Designing a nanobody against an actinorhodin acyl carrier protein

The target is the actinorhodin polyketide synthase acyl carrier protein from Catellatospora, or possibly one domain of it. Proteins of this family carry the growing polyketide chain between enzymes. The binder is a nanobody, numbered sequentially along the chain shown.

Target: MSTMSEFTIEDVRRVLRDVAGASSVDLDGDISQTSFADLGYDSLALLETTARLQRDLSIKLPDDAVLAIRTPAQLIDLVGTARSVRS

Starting nanobody: QVQLVESGGGLVQAGGSLRLSCAASGFTSRIRAMGWYRQAPGKEREFVAAIIRSIGVTYYADSVKGRFTISRDNAKNTVYLQMNSLKPEDTAVYYCAVRSGRGTSSAREFDYWGQGTQVTVSS

All structures and binding effects described here are computed by a structure prediction model from how it judges the interface; none is measured.

The site centres on the target's last helix, which presents Gln74, Asp77, Leu78, Thr81, Ala82, Ser84 and Val85. Ala65 and Ala68 flank it from another helical stretch, Pro62 and Ile69 from loops, and the N-terminal loop around Met4 to Glu6 lies at one edge. The surface is therefore mixed: greasy patches beside an acid and several hydroxyls. In the starting model, binder CDR2 covers much of the greasy part through Ile52, Ile55, Val57 and Tyr59. Binder Arg32 in CDR1 pairs with target Asp77, while CDR3 reaches the end of the helix and the N-terminal loop.

1. I52Y + R99T changes CDR2 and CDR3 together. The double mutation is predicted to compromise affinity for the target severely, so the starting design remains the parent. Binder Ile52 packs against target Asp77, Leu78 and Thr81, and binder Arg99 hydrogen-bonds to target Thr81. With both replaced, the model no longer settles on a reliable placement, leaving no new contacts to interpret. Tyrosine may be too bulky for the space isoleucine fills, but the pair cannot be separated.

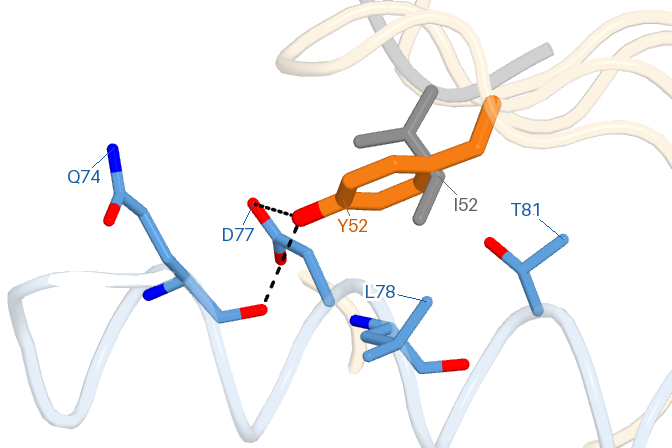
Close-up of I52Y, with the old side chain in gray, the new one in orange and target residues Gln74, Asp77, Leu78 and Thr81 in blue. These views use one predicted model apiece and draw its polar contacts as dashes; the discussion ignores those that don't recur across predictions.

2. E109D shortens an acidic side chain in CDR3. With this substitution, binding is expected to increase relative to the parent, and the design becomes the new parent. Glu109 sits lightly against target Met1, Ser2 and Ser84; Asp109 keeps only the light touch on Ser84. Elsewhere, binder Arg30 gains a salt bridge with target Asp77. The substituted residue itself gains no contact, so the contacts leave the improvement largely unexplained.

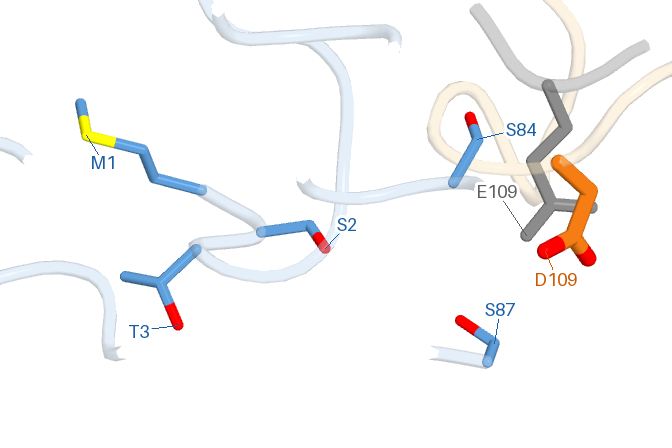
Close-up of E109D, with target residues Met1, Ser2, Thr3, Ser84 and Ser87.

3. A107I enlarges a small CDR3 residue. In this variant, the binder's hold on the target is predicted to be essentially unchanged, and the parent stays. Ala107 lies near target Ser5, Glu6 and Ser84 without packing firmly, whereas Ile107 makes no lasting contact. Binder Ile52 picks up packing on target Leu78. The added greasy bulk probably counts for little because it finds no partner on the target.

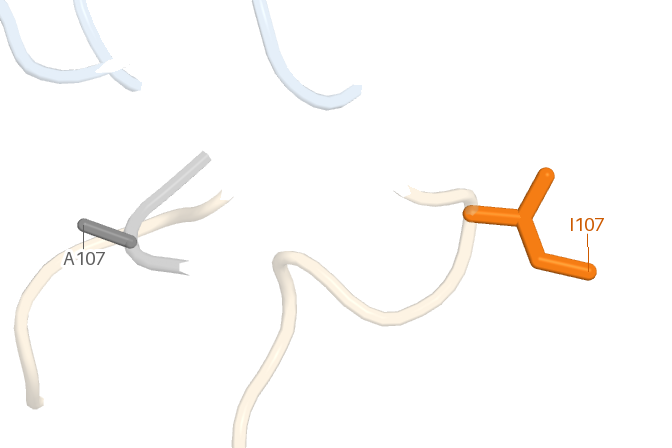
Close-up of A107I, with the old binder laid onto the new pose and no target residue close enough to be drawn.

4. R99Y puts an aromatic ring in place of a charged CDR3 side chain. The mutation is predicted to compromise affinity for the target by a wide margin, and the parent is kept. Arg99 packs on target Gly80 and hydrogen-bonds to target Ser84. Tyr99 still packs on Gly80 and adds Thr81, but the hydrogen bond to Ser84 is gone. Losing that polar link is a plausible part of the cost, since the ring's extra packing evidently does not make up for it.

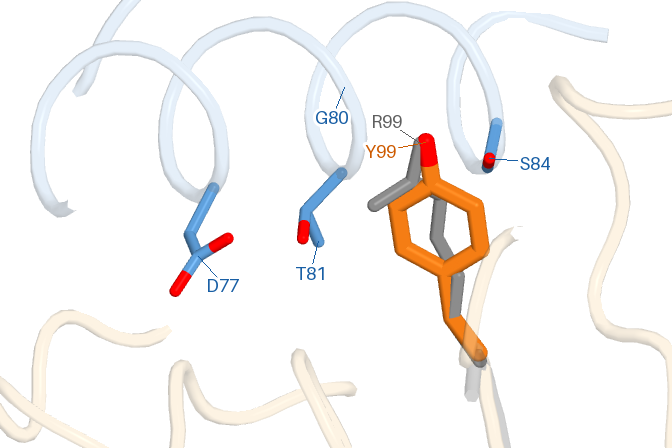
Close-up of R99Y, with target residues Asp77, Gly80, Thr81 and Ser84.

5. I52V + Y59F trims two CDR2 side chains, one by a methylene group and the other by a hydroxyl. With both in place, binding is expected to increase greatly relative to the parent, and this design takes over as parent. Val52 packs on target Asp77, Leu78 and Thr81, where Ile52 had reached only Asp77 and Thr81. Tyr59 loses its hydrogen bond to the backbone of target Leu78, but Phe59 packs on Leu78 while keeping Pro62, Thr81, Ala82 and Val85. A less polar ring may suit this greasy patch better, though the two substitutions arrive together and neither can claim the gain.

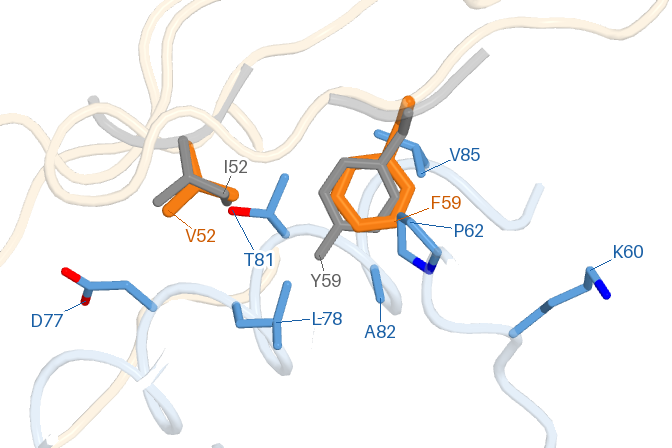
Close-up of I52V + Y59F, with target residues Lys60, Pro62, Asp77, Leu78, Thr81, Ala82 and Val85.

6. V52H swaps a small greasy CDR2 side chain for a polar ring. In this variant, the binder's hold on the target is predicted to be far weaker, and the parent stands. Val52 packs on target Asp77, Leu78 and Thr81; with His52, the model finds no placement it can trust. Histidine is larger and more polar than valine, which probably suits a position beside Leu78 poorly.

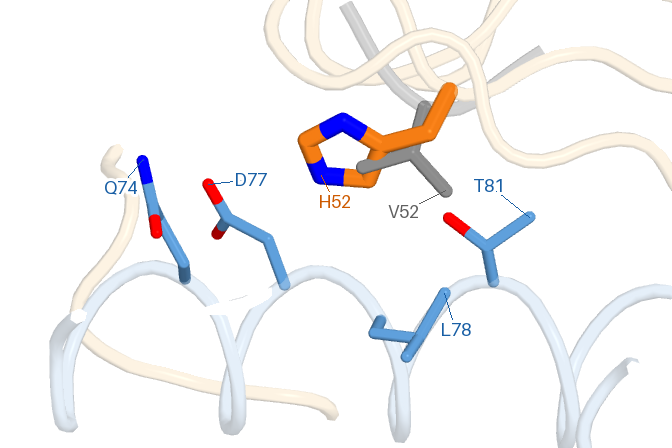
Close-up of V52H, with target residues Gln74, Asp77, Leu78 and Thr81.

7. S54Y places a large aromatic side chain at a small CDR2 position. The mutation is predicted to compromise affinity for the target, and the parent is retained. Ser54 sits lightly beside target Gln74 and Asp77, while Tyr54 forms no lasting contact with either. The likely problem is size: the ring brings bulk to the edge of the interface without gaining a partner.

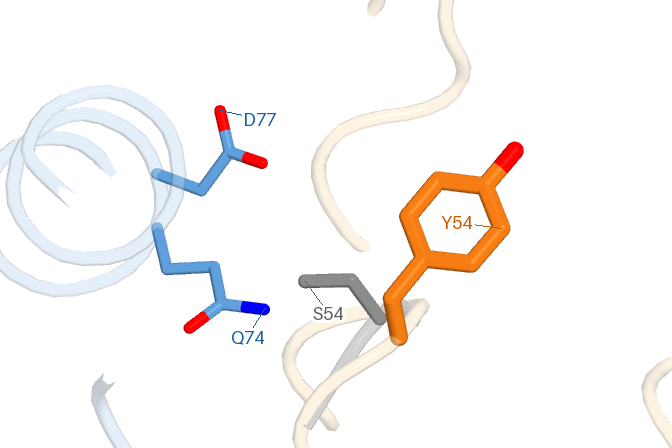
Close-up of S54Y, with target residues Gln74 and Asp77.

8. R30N removes a positive charge from CDR1. With this substitution, binding is expected to stay about level with the parent, which is not replaced. Arg30 forms a salt bridge with target Asp77, and Asn30 holds nothing steadily. The salt bridge therefore seems dispensable here, perhaps because it sits in water and repays little of the cost of burying charge. This is the same contact that appeared with E109D, so it is doubtful as an explanation for that gain.

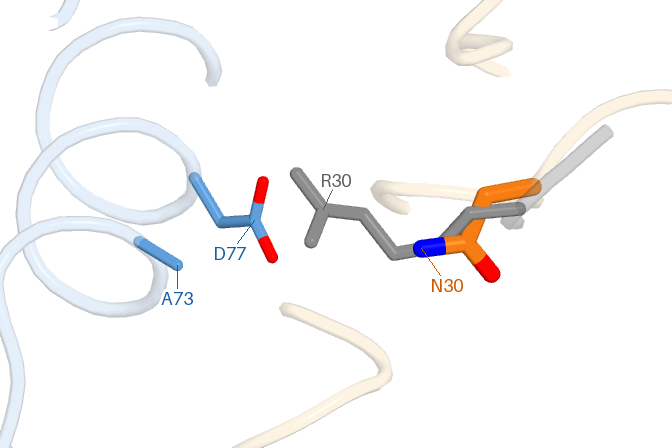
Close-up of R30N, with target residues Ala73 and Asp77.

9. S105T adds a methyl group in CDR3. In this variant, the binder's hold on the target is predicted to be about the same, so the parent carries on. Ser105 brushes target Glu6, Phe7 and Thr8; Thr105 stays near Glu6 alone. Both side chains are small and carry a hydroxyl, and neither is firmly engaged, which fits the lack of effect.

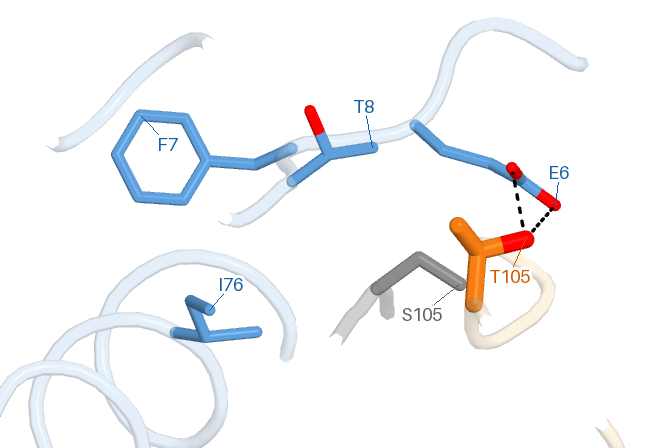
Close-up of S105T, with target residues Glu6, Phe7, Thr8 and Ile76.

10. R99E reverses the charge at a CDR3 position. The mutation is predicted to boost affinity for the target, and the design becomes the new parent. Arg99 packs on target Gly80 and Thr81 and hydrogen-bonds to Thr81 and Ser84. Glu99 gives up the packing but keeps both hydrogen bonds. Binder Ser54 gains a hydrogen bond to target Asp77, while Val52 loses its packing on Leu78. Glutamate's ability to hydrogen-bond explains why the position still works, but not clearly why it works better.

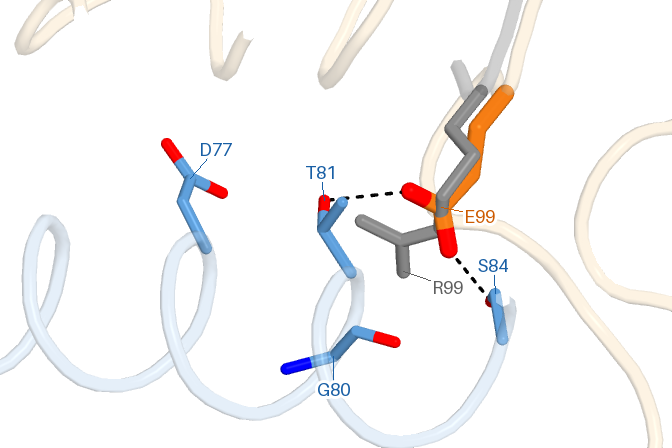
Close-up of R99E, with target residues Asp77, Gly80, Thr81 and Ser84.

11. G101A adds a single methyl group in CDR3. With this substitution, binding is expected to remain roughly level with the parent, which is kept. Neither Gly101 nor Ala101 has a steady contact with the target, although binder Arg32 gains packing on target Gly80. A small change away from the contact surface would be expected to matter little.

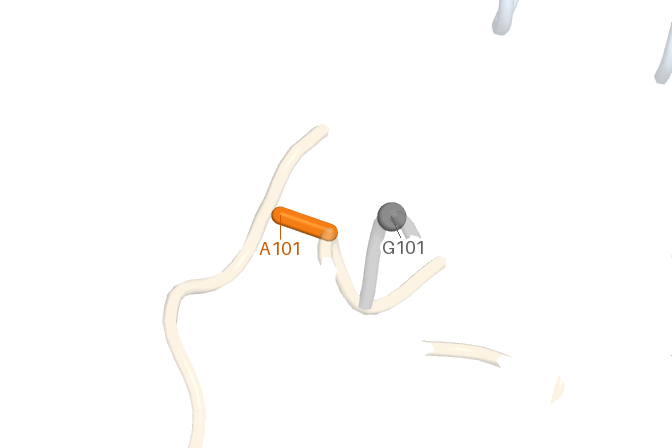
Close-up of G101A, with no target residue close enough to be drawn.

12. I55L exchanges one greasy CDR2 side chain for another of the same size but different branching. In this variant, the binder's hold on the target is predicted to be weaker, and the parent remains. Ile55 packs on target Ala68, Gln74 and Leu78; Leu55 keeps the first two and trades Leu78 for Ile69. Binder Val52 also loses its packing on target Asp77, and Ser54 its hydrogen bond there. Since greasiness is nearly the same, side-chain shape is the likelier issue.

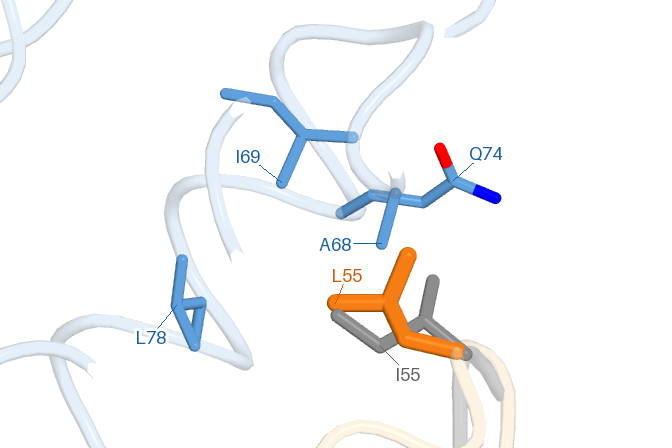
Close-up of I55L, with target residues Ala68, Ile69, Gln74 and Leu78.

13. V52I + F59V changes two CDR2 contacts at once. The double mutation is predicted to compromise affinity for the target severely, and the parent stays in place. Val52 packs on target Asp77 and Thr81, and Phe59 spreads over Pro62, Leu78, Thr81, Ala82 and Val85. With both changed, the modelled placement is no longer dependable. Valine has no ring to cover so broad a patch, so F59V may carry much of the damage, but this pair does not isolate it.

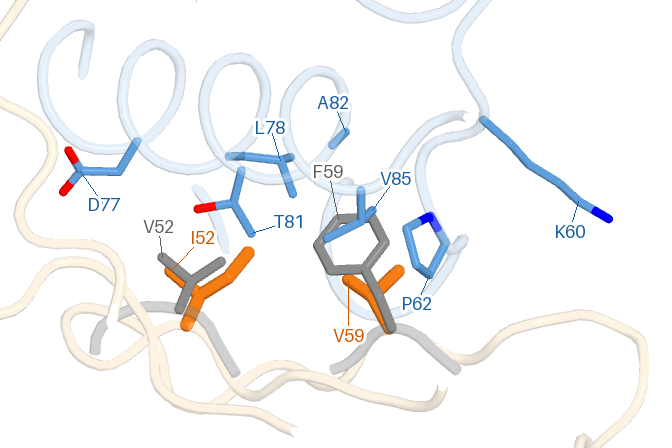
Close-up of V52I + F59V, with target residues Lys60, Pro62, Asp77, Leu78, Thr81, Ala82 and Val85.

14. S105N puts an amide in place of a hydroxyl in CDR3. The mutation is predicted to spare affinity for the target, leaving the parent as it was. Ser105 grazes target Met4 and Ser5, while Asn105 grazes Glu6. The hydrogen bond from binder Ser54 to target Asp77 disappears without a visible penalty. As with threonine here, one loose polar contact seems to replace another.

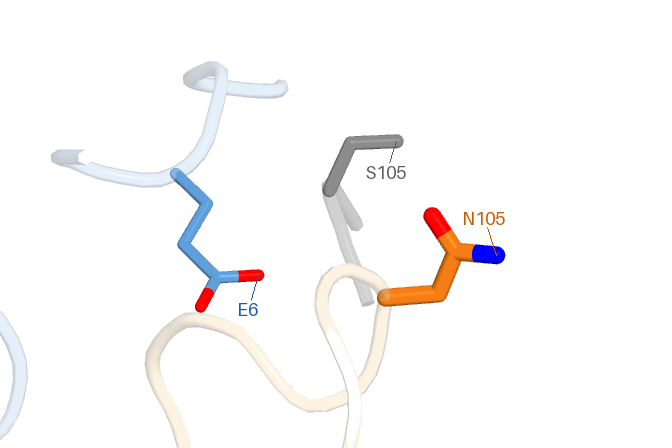
Close-up of S105N, with the old binder laid onto the new pose and target residue Glu6.

15. R30K + R32Y alters two basic CDR1 residues. With both, binding is expected to stay about level with the parent, which is not displaced. Lys30 preserves the salt bridge that Arg30 makes with target Asp77. Arg32 pairs with target Glu6 and Asp77 and packs on the latter, whereas Tyr32 only grazes Asp77 and Thr81. Binder Arg108 now packs on and pairs with Asp77, and Ile55 loses its packing on Ala68. The new positive partner for Asp77 may offset what Arg32 gave up.

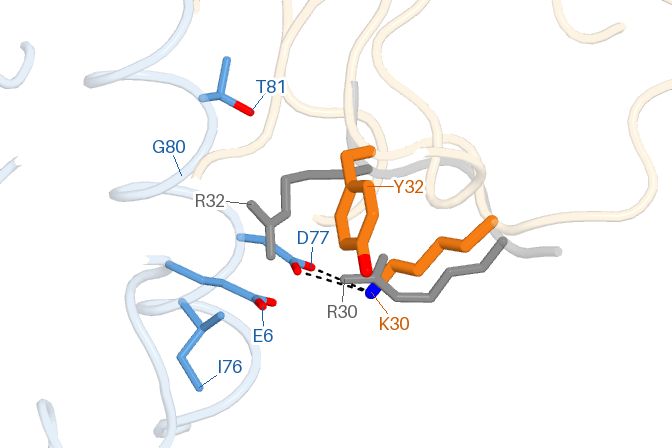
Close-up of R30K + R32Y, with target residues Glu6, Ile76, Asp77, Gly80 and Thr81.

16. S106R introduces a long, charged side chain in CDR3. In this variant, the binder's hold on the target is predicted to be practically unchanged, and the parent is kept. Ser106 lies loosely near target Met4, and Arg106 makes no steady contact. The added charge finds no lasting partner, which probably explains why it brings no benefit.

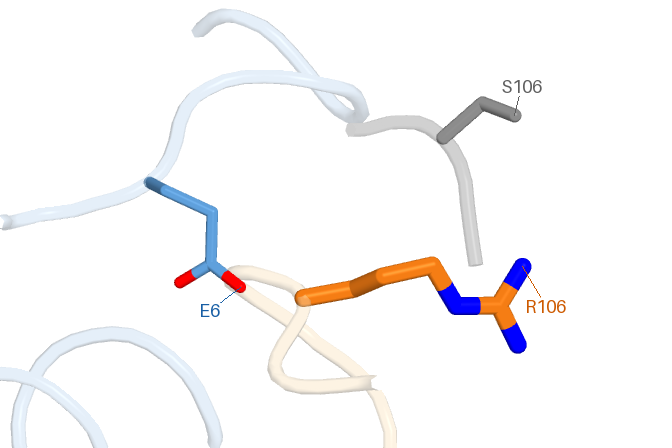
Close-up of S106R, with the old binder laid onto the new pose and target residue Glu6.

The best design overall is the parent left standing, which combines I52V, Y59F, R99E and E109D. It is predicted to bind far better than the starting nanobody.

Final nanobody: QVQLVESGGGLVQAGGSLRLSCAASGFTSRIRAMGWYRQAPGKEREFVAAIVRSIGVTFYADSVKGRFTISRDNAKNTVYLQMNSLKPEDTAVYYCAVESGRGTSSARDFDYWGQGTQVTVSS

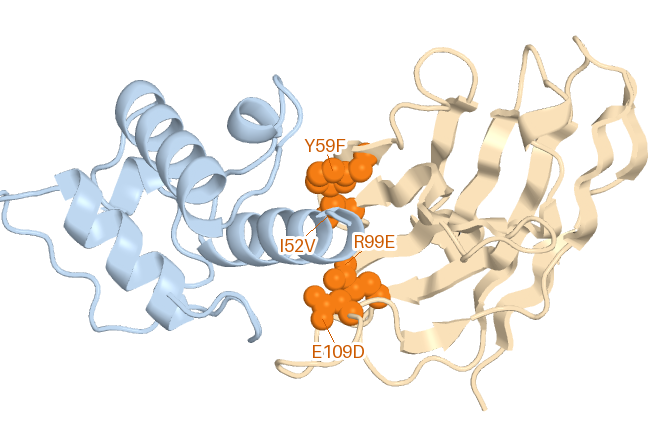
The whole final complex, with the target in pale blue, the binder in pale orange and the side chains that differ from the start as orange spheres.

For this target, the predictions favor a greasy CDR2 surface fitted closely to the last helix. Position 52 favors a small, branched aliphatic side chain. Histidine there is predicted to be very damaging, and tyrosine fails in company with R99T; valine's edge over isoleucine is tested only alongside changes at position 59. Position 59 appears to want a broad aromatic ring, with phenylalanine in the best design, though its effect is never isolated. Position 55 favors isoleucine over leucine, and position 54 a small residue over tyrosine.

In CDR3, position 99 favors a side chain that hydrogen-bonds to target Thr81 and Ser84: glutamate is predicted to improve on arginine, while tyrosine does much worse. Position 109 favors aspartate over glutamate, for reasons the contacts leave open. Target Asp77 welcomes positive partners, yet no single salt bridge from position 30 looks essential. Positions 101, 105, 106 and 107 tolerate the substitutions tried, so they offer room for change but little evident gain. The main things to avoid are bulky or polar rings at position 52, bulk at position 54 and the loss of hydrogen bonding at position 99.